The binder covered a largely nonpolar face of the target, a channel signal transduction response regulator from Nitrososphaerota. This surface consisted mainly of a helix near the N-terminus and a loop near the C-terminus.

Target sequence: MKLLIVDDNKDITTMLSKFLVMKGFDCTVSNDGKDGMNLIKKGLFDRVILDMSMPDFGGMDIINELEKSNKLKDNKIIIFTASSISEDDVSDLLKKDGVVSLLRKPVQLNELLTAISN

Starting binder, a 66-residue minibinder: MKEKKKEEAAEEAEILEEVIIKIMRVLLVYLMNEDKLDPEEKKLVKKLMKPLDKMIEILEKLKKKQ

All structures and changes in binding described here were computed by a prediction model, not measured. Edited residues belong to the binder, and the residues they touched belong to the target. The binder's first helix lay across the target's Ile12, Met15, Phe19, Met22 and Pro106 to Leu109, while its second passed Asp11 and Lys18.

## Design 1

Four edits were made to the starting binder: Glu17 to Leu, Arg25 to Val, Leu31 to Met and Asn33 to Glu. The old residues touched, in order, Met22; Leu109; Asp11 and Ile12; and Pro106. The design ranked far lower. It had no reliable placement on the target, so the cause was unclear.

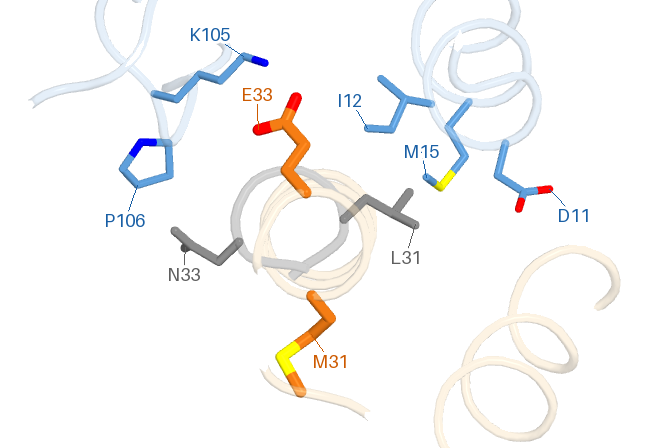
Leu31 to Met and Asn33 to Glu near Asp11, Ile12 and Pro106, with old side chains gray, new ones orange and target residues blue. Here and below, any dashes link polar atoms that lie close in one sampled model; the text follows the consensus of the predictions, so the two can differ.

## Design 2

Leu27 to Lys and Leu28 to Gly replaced two leucines on Met15, the latter also touching Leu16 and Leu109. Glu34 to Arg changed a hydrogen-bond partner of Asn9. Predicted binding weakened sharply, and no convincing complex emerged. Trading leucines for a charge and a glycine probably stripped the nonpolar center.

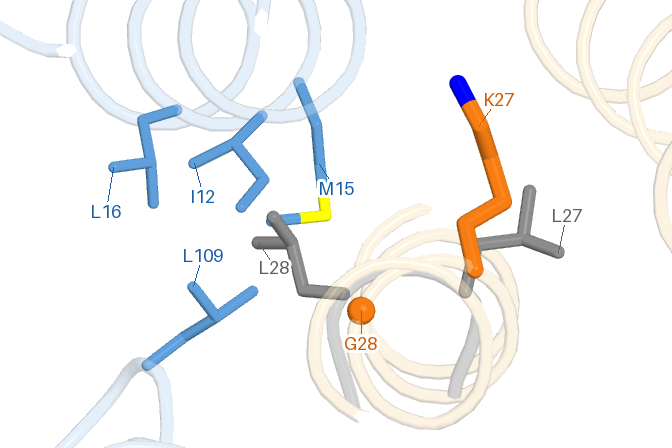
Leu28 to Gly and Leu27 to Lys beside the target's Met15, Leu16 and Leu109.

## Design 3

The edits were Met24 to Glu and Lys46 to Glu. Met24 lay against Met15, Lys18, Phe19 and Met22, and Lys46 formed a salt bridge with Asp11. Affinity was expected to fall steeply, with the binder's position left uncertain. Burying one carboxylate and pointing another at Asp11 could both have been costly.

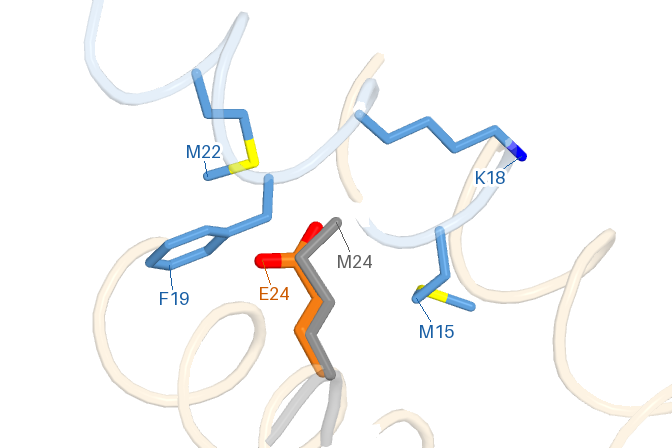
Met24 to Glu among the target's Met15, Lys18, Phe19 and Met22.

## Design 4

Glu17 to Ile and Arg25 to Ala altered contacts with Met22 and Leu109, respectively. Met32 to Asn replaced a side chain nestled among Ile12, Phe80, Pro106 and Val107. This design ranked much lower and had no dependable pose. The shorter residues at 25 and 32 may have fallen short of the target's loop.

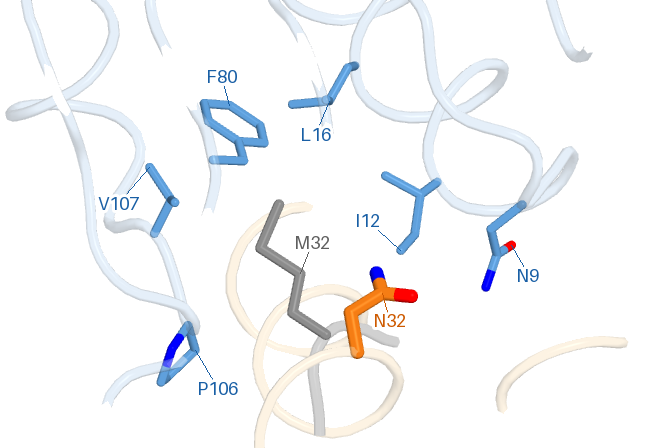
Met32 to Asn, overlaid on the earlier pose, near the target's Ile12, Phe80 and Val107.

## Design 5

Met32 to Phe changed the same pocket residue, while Lys46 to Arg and Asp53 to Gln replaced the partners of Asp11 and Lys18. Predicted binding was essentially unchanged. Phe32 newly reached Leu16 and Leu112, but both salt bridges disappeared, so gains and losses may have canceled.

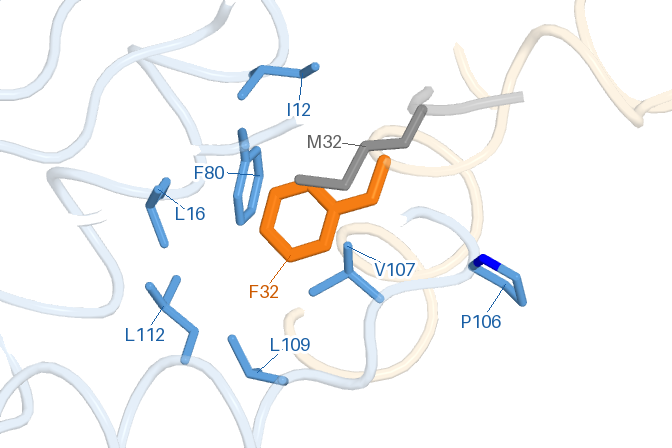
Met32 to Phe among the target's Ile12, Leu16, Phe80 and Leu112.

## Design 6

Glu17 to Val, next to Met22, came with Met24 to Tyr on the target's helix and Met32 to Tyr by Phe80. The combination was predicted to weaken binding greatly, and gave no trustworthy pose. Tyr24 may have been too bulky, or the pocket that accepted Phe32 may have resisted a deeply buried hydroxyl.

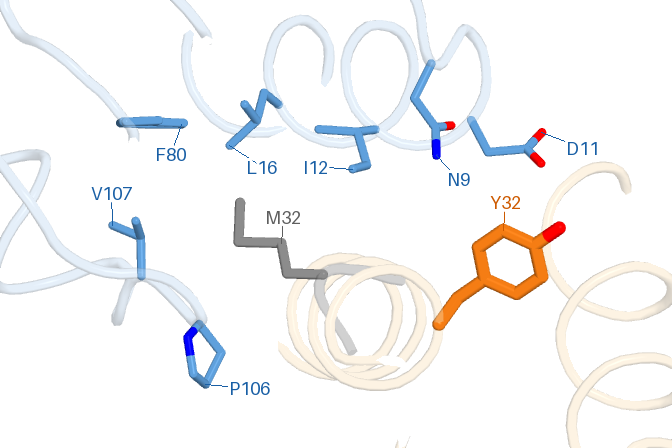
Met32 to Tyr, overlaid on the earlier pose, near the target's Ile12, Leu16 and Phe80.

## Design 7

Arg25 to Glu, Leu31 to Thr and Asn33 to Tyr changed residues touching Leu109, the Asp11 and Ile12 pair, and Pro106, respectively. The design ranked lower. Glu25 hydrogen-bonded to the Leu109 backbone, but Tyr33 only grazed Pro106, and the binder's Met24 lost Met22. Thr31 kept both neighbors, though probably with less nonpolar surface.

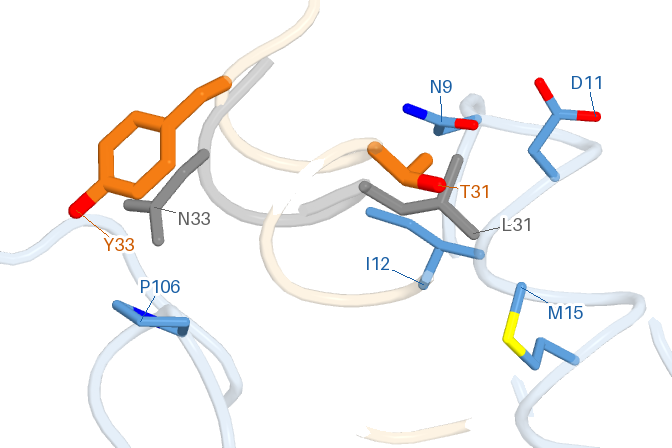
Leu31 to Thr and Asn33 to Tyr near the target's Asp11, Ile12 and Pro106.

## Design 8

Ile20, on Met22, became Leu, and Leu31, on Asp11 and Ile12, became Ala. These edits were expected to reduce affinity. Leu20 retained its contact, whereas Ala31 hardly reached Ile12, making the shortened side chain the likelier cause.

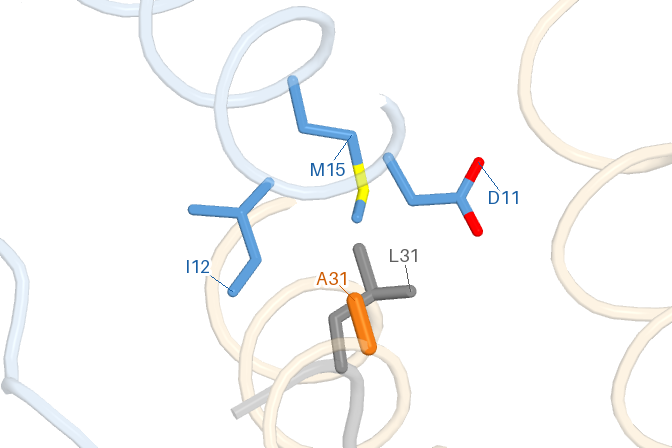
Leu31 to Ala beside the target's Asp11, Ile12 and Met15.

## Design 9

Ile21 to Val trimmed a residue on Phe19 and Met22, and Glu34 to Pro removed the hydrogen-bond partner of Asn9. The ranking hardly moved. Val21 kept only Phe19, Pro34 made no lasting contact, and the binder's Glu17 gained a salt bridge with Lys23. The lost contacts appeared dispensable.

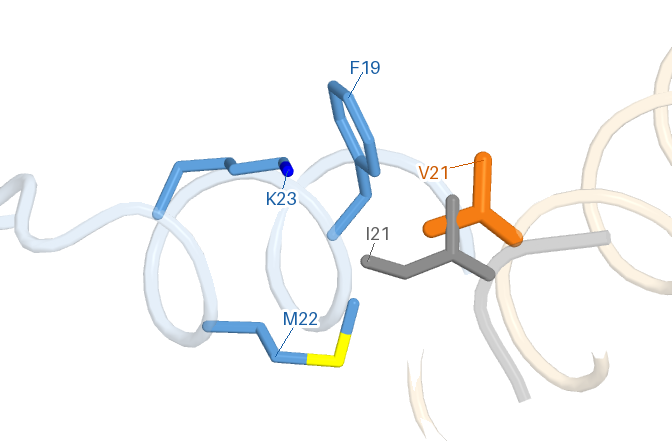
Ile21 to Val near the target's Phe19, Met22 and Lys23.

## Design 10

Arg25 to Gln and Asn33 to Arg replaced residues resting on Leu109 and Pro106, respectively. The pair was predicted to strengthen binding greatly and was carried forward in the best design so far. Gln25 hydrogen-bonded to the backbones of Val107 and Leu109 and packed against Gln108 and Leu109. Arg33 had no persistent contact, so the likelier source was the glutamine amide, which can both donate and accept hydrogen bonds along an exposed backbone.

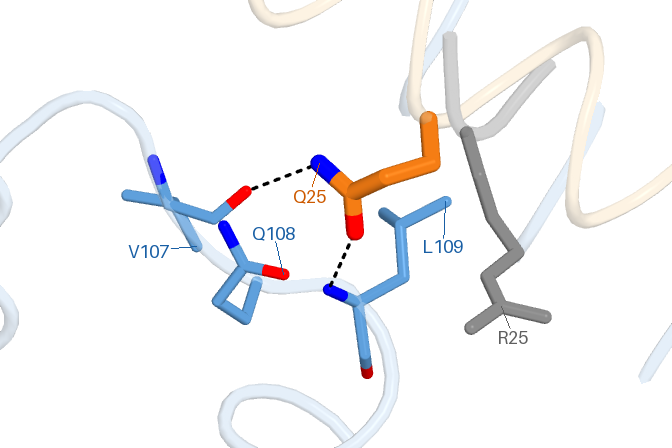
Arg25 to Gln beside the target's Val107, Gln108 and Leu109.

## Design 11

In this new background, Glu34 to Lys replaced a residue now bonded to the Ser83 backbone, and Lys63 to Arg one that brushed Met22. Expected affinity stayed about level with the best design so far. Neither new residue held a contact, suggesting that both positions were peripheral.

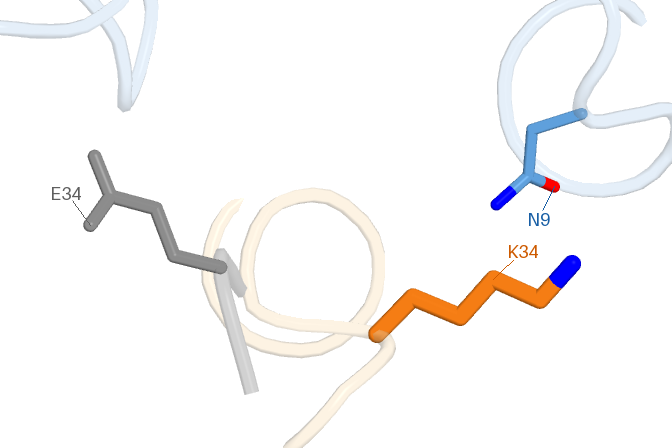
Glu34 to Lys near the target's Asn9, with the old binder overlaid on the new pose.

## Design 12

Gln25 to Leu changed the residue bonded to the target's loop, and Leu31 to Phe the one on Asp11 and Ile12. Lys46 to Ser removed Asp11's salt-bridge partner, and Met49 to Phe altered the contact with Thr14 and Met15. The design ranked far lower. Leu25 still touched Leu109 but could not make the hydrogen bonds, a plausible cause, and Phe31 lost Ile12.

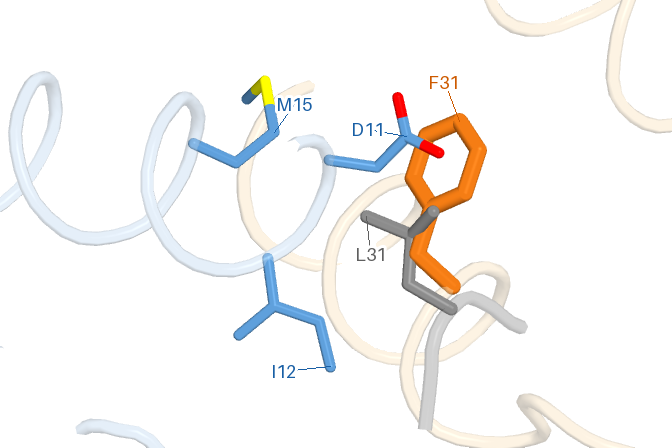
Leu31 to Phe beside the target's Asp11, Ile12 and Met15.

## Design 13

Ile21 to Thr, on Phe19 and Met22, was combined with Met32 to Gln in the Phe80 pocket and Met49 to Phe on Thr14 and Met15. Predicted binding held roughly steady. Thr21 kept Phe19, and Phe49 kept both neighbors. Gln32 gave up Ile12 and Phe80 but hydrogen-bonded to the Val107 backbone, perhaps an even trade.

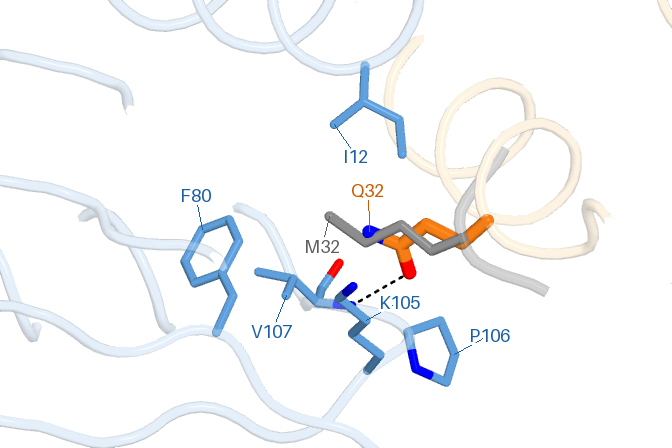
Met32 to Gln near the target's Phe80, Pro106 and Val107.

## Design 14

The edits were Gln25 to Met at the Val107 and Leu109 backbone, Val29 to Trp on Pro106, and Glu34 to Thr by Ser83. A large drop in affinity was expected. Trp29 added contact with Val107, but the binder's Leu31 and Met32 lost Ile12. Met25 lacked the backbone hydrogen bonds, again suggesting that nonpolar packing could not replace them.

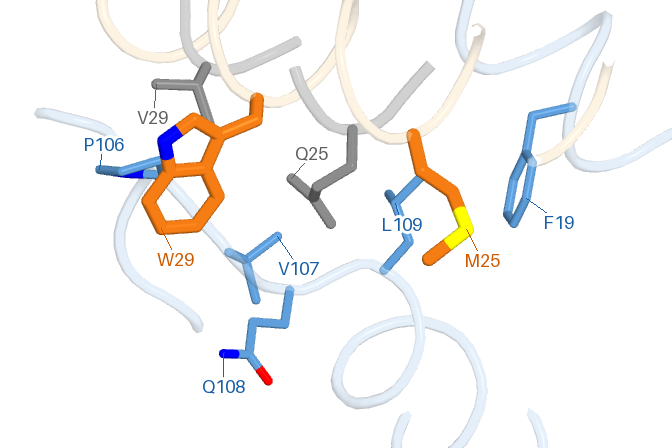
Gln25 to Met and Val29 to Trp along the target's Pro106 to Leu109.

## Design 15

Met24 to Asp and Gln25 to His changed the residues on the target's helix and loop backbone, respectively. They came with Leu31 to Trp, on Asp11 and Ile12, and Met49 to Tyr, on Thr14 and Met15. Binding was predicted to be much weaker. Tyr49 hydrogen-bonded to Asp11, but Asp24 lost Lys18 and Met22, His25 made no backbone bonds, and Trp31 lost Ile12. Any of these losses could have contributed.

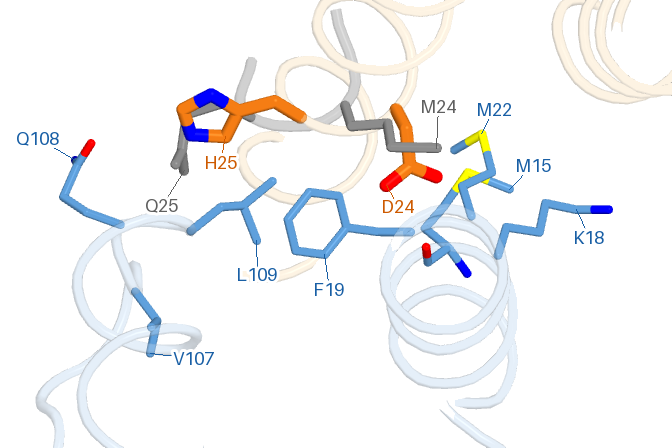
Met24 to Asp and Gln25 to His near the target's Met15, Phe19 and Leu109.

## Design 16

Glu17 to Pro and Lys46 to Phe replaced the salt-bridge partners of Lys23 and Asp11. Leu27 to Ser and Glu34 to Leu changed contacts with Met15 and Ser83. The design fell far down the ranking and could not be placed reliably. Proline may have disrupted the first helix, and serine may have left Met15 uncovered.

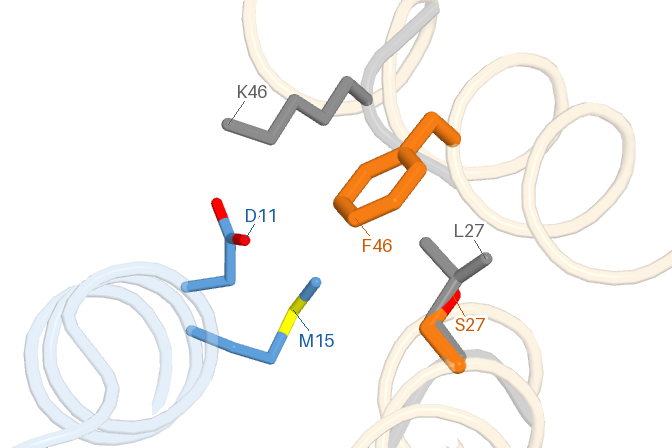
Lys46 to Phe and Leu27 to Ser near the target's Asp11 and Met15.

## Design 17

Val29 to Thr, on Pro106, accompanied Met49 to Phe, on Thr14 and Met15, and Leu52 to Ile, also on Met15. Together they were expected to enhance affinity, and all three were kept. Thr29 and Ile52 preserved their contacts, while Phe49 also reached Asp11. Its ring may have covered the helix better, although Phe49 had brought no net gain in designs 12 and 13.

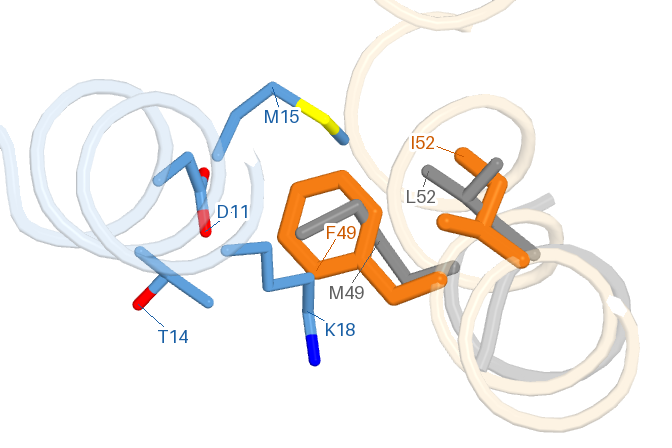
Met49 to Phe and Leu52 to Ile against the target's Asp11, Thr14 and Met15.

## Design 18

Ile21 to Thr, on Phe19 and Met22, and Met32 to Gln, in the Phe80 pocket, returned alongside Asp35 to Pro and Pro51 to Lys, neither site having a steady contact. The design ranked higher than design 17, and the edits were kept. Gln32 bonded to the Val107 backbone and touched Lys105, Thr21 kept Phe19, Pro35 grazed Asn9, and the binder's Lys46 lost its salt bridge. Since Thr21 and Gln32 had appeared in the neutral design 13, contacts alone did not explain the gain. Removing a helical proline and placing one in the loop may have steadied the binder.

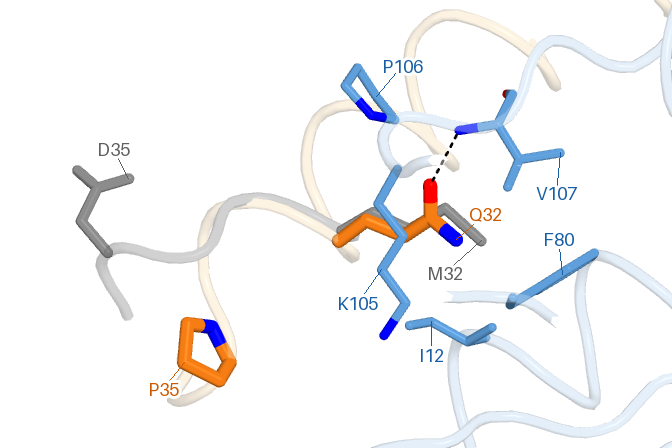
Met32 to Gln and Asp35 to Pro near the target's Ile12, Lys105 and Val107.

## The resulting binder

Design 18 was the best overall, combining the edits of designs 10, 17 and 18. It ranked far above the start and had a confidently predicted interface.

Final sequence: MKEKKKEEAAEEAEILEEVITKIMQVLLTYLQREPKLDPEEKKLVKKLFKKIDKMIEILEKLKKKQ

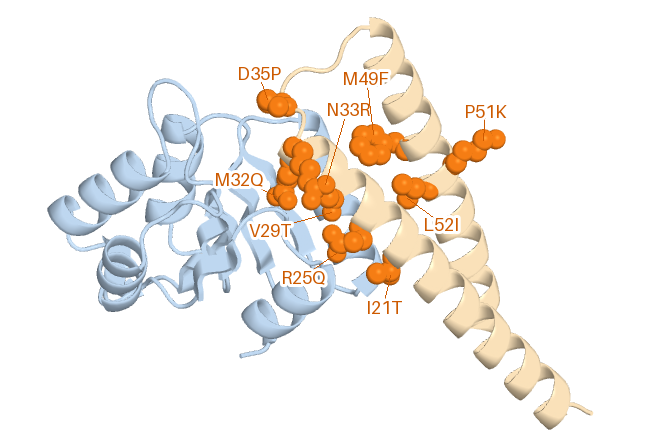
The final complex, with the target pale blue, the binder pale orange and side chains differing from the start as orange spheres.

## What the target wanted

The predictions favored a nonpolar center of binder residues Met24, Leu27, Leu28 and Leu31 over the target's Ile12, Met15, Leu16 and Phe19, flanked by Phe49. Beside it, they favored Gln25 bonded to the Val107 and Leu109 backbone. Position 32 accommodated either Met or Phe in the pocket, or Gln bonded to Val107. Threonine sufficed at 21 and 29, while the contacts of Glu34 and Lys46 appeared dispensable.

The predictions argued against charged or tiny residues at 24, 27 and 28, smaller or aromatic residues at 31, and giving up the amide at 25. Because every design carried several edits, these preferences remained inferences from combinations.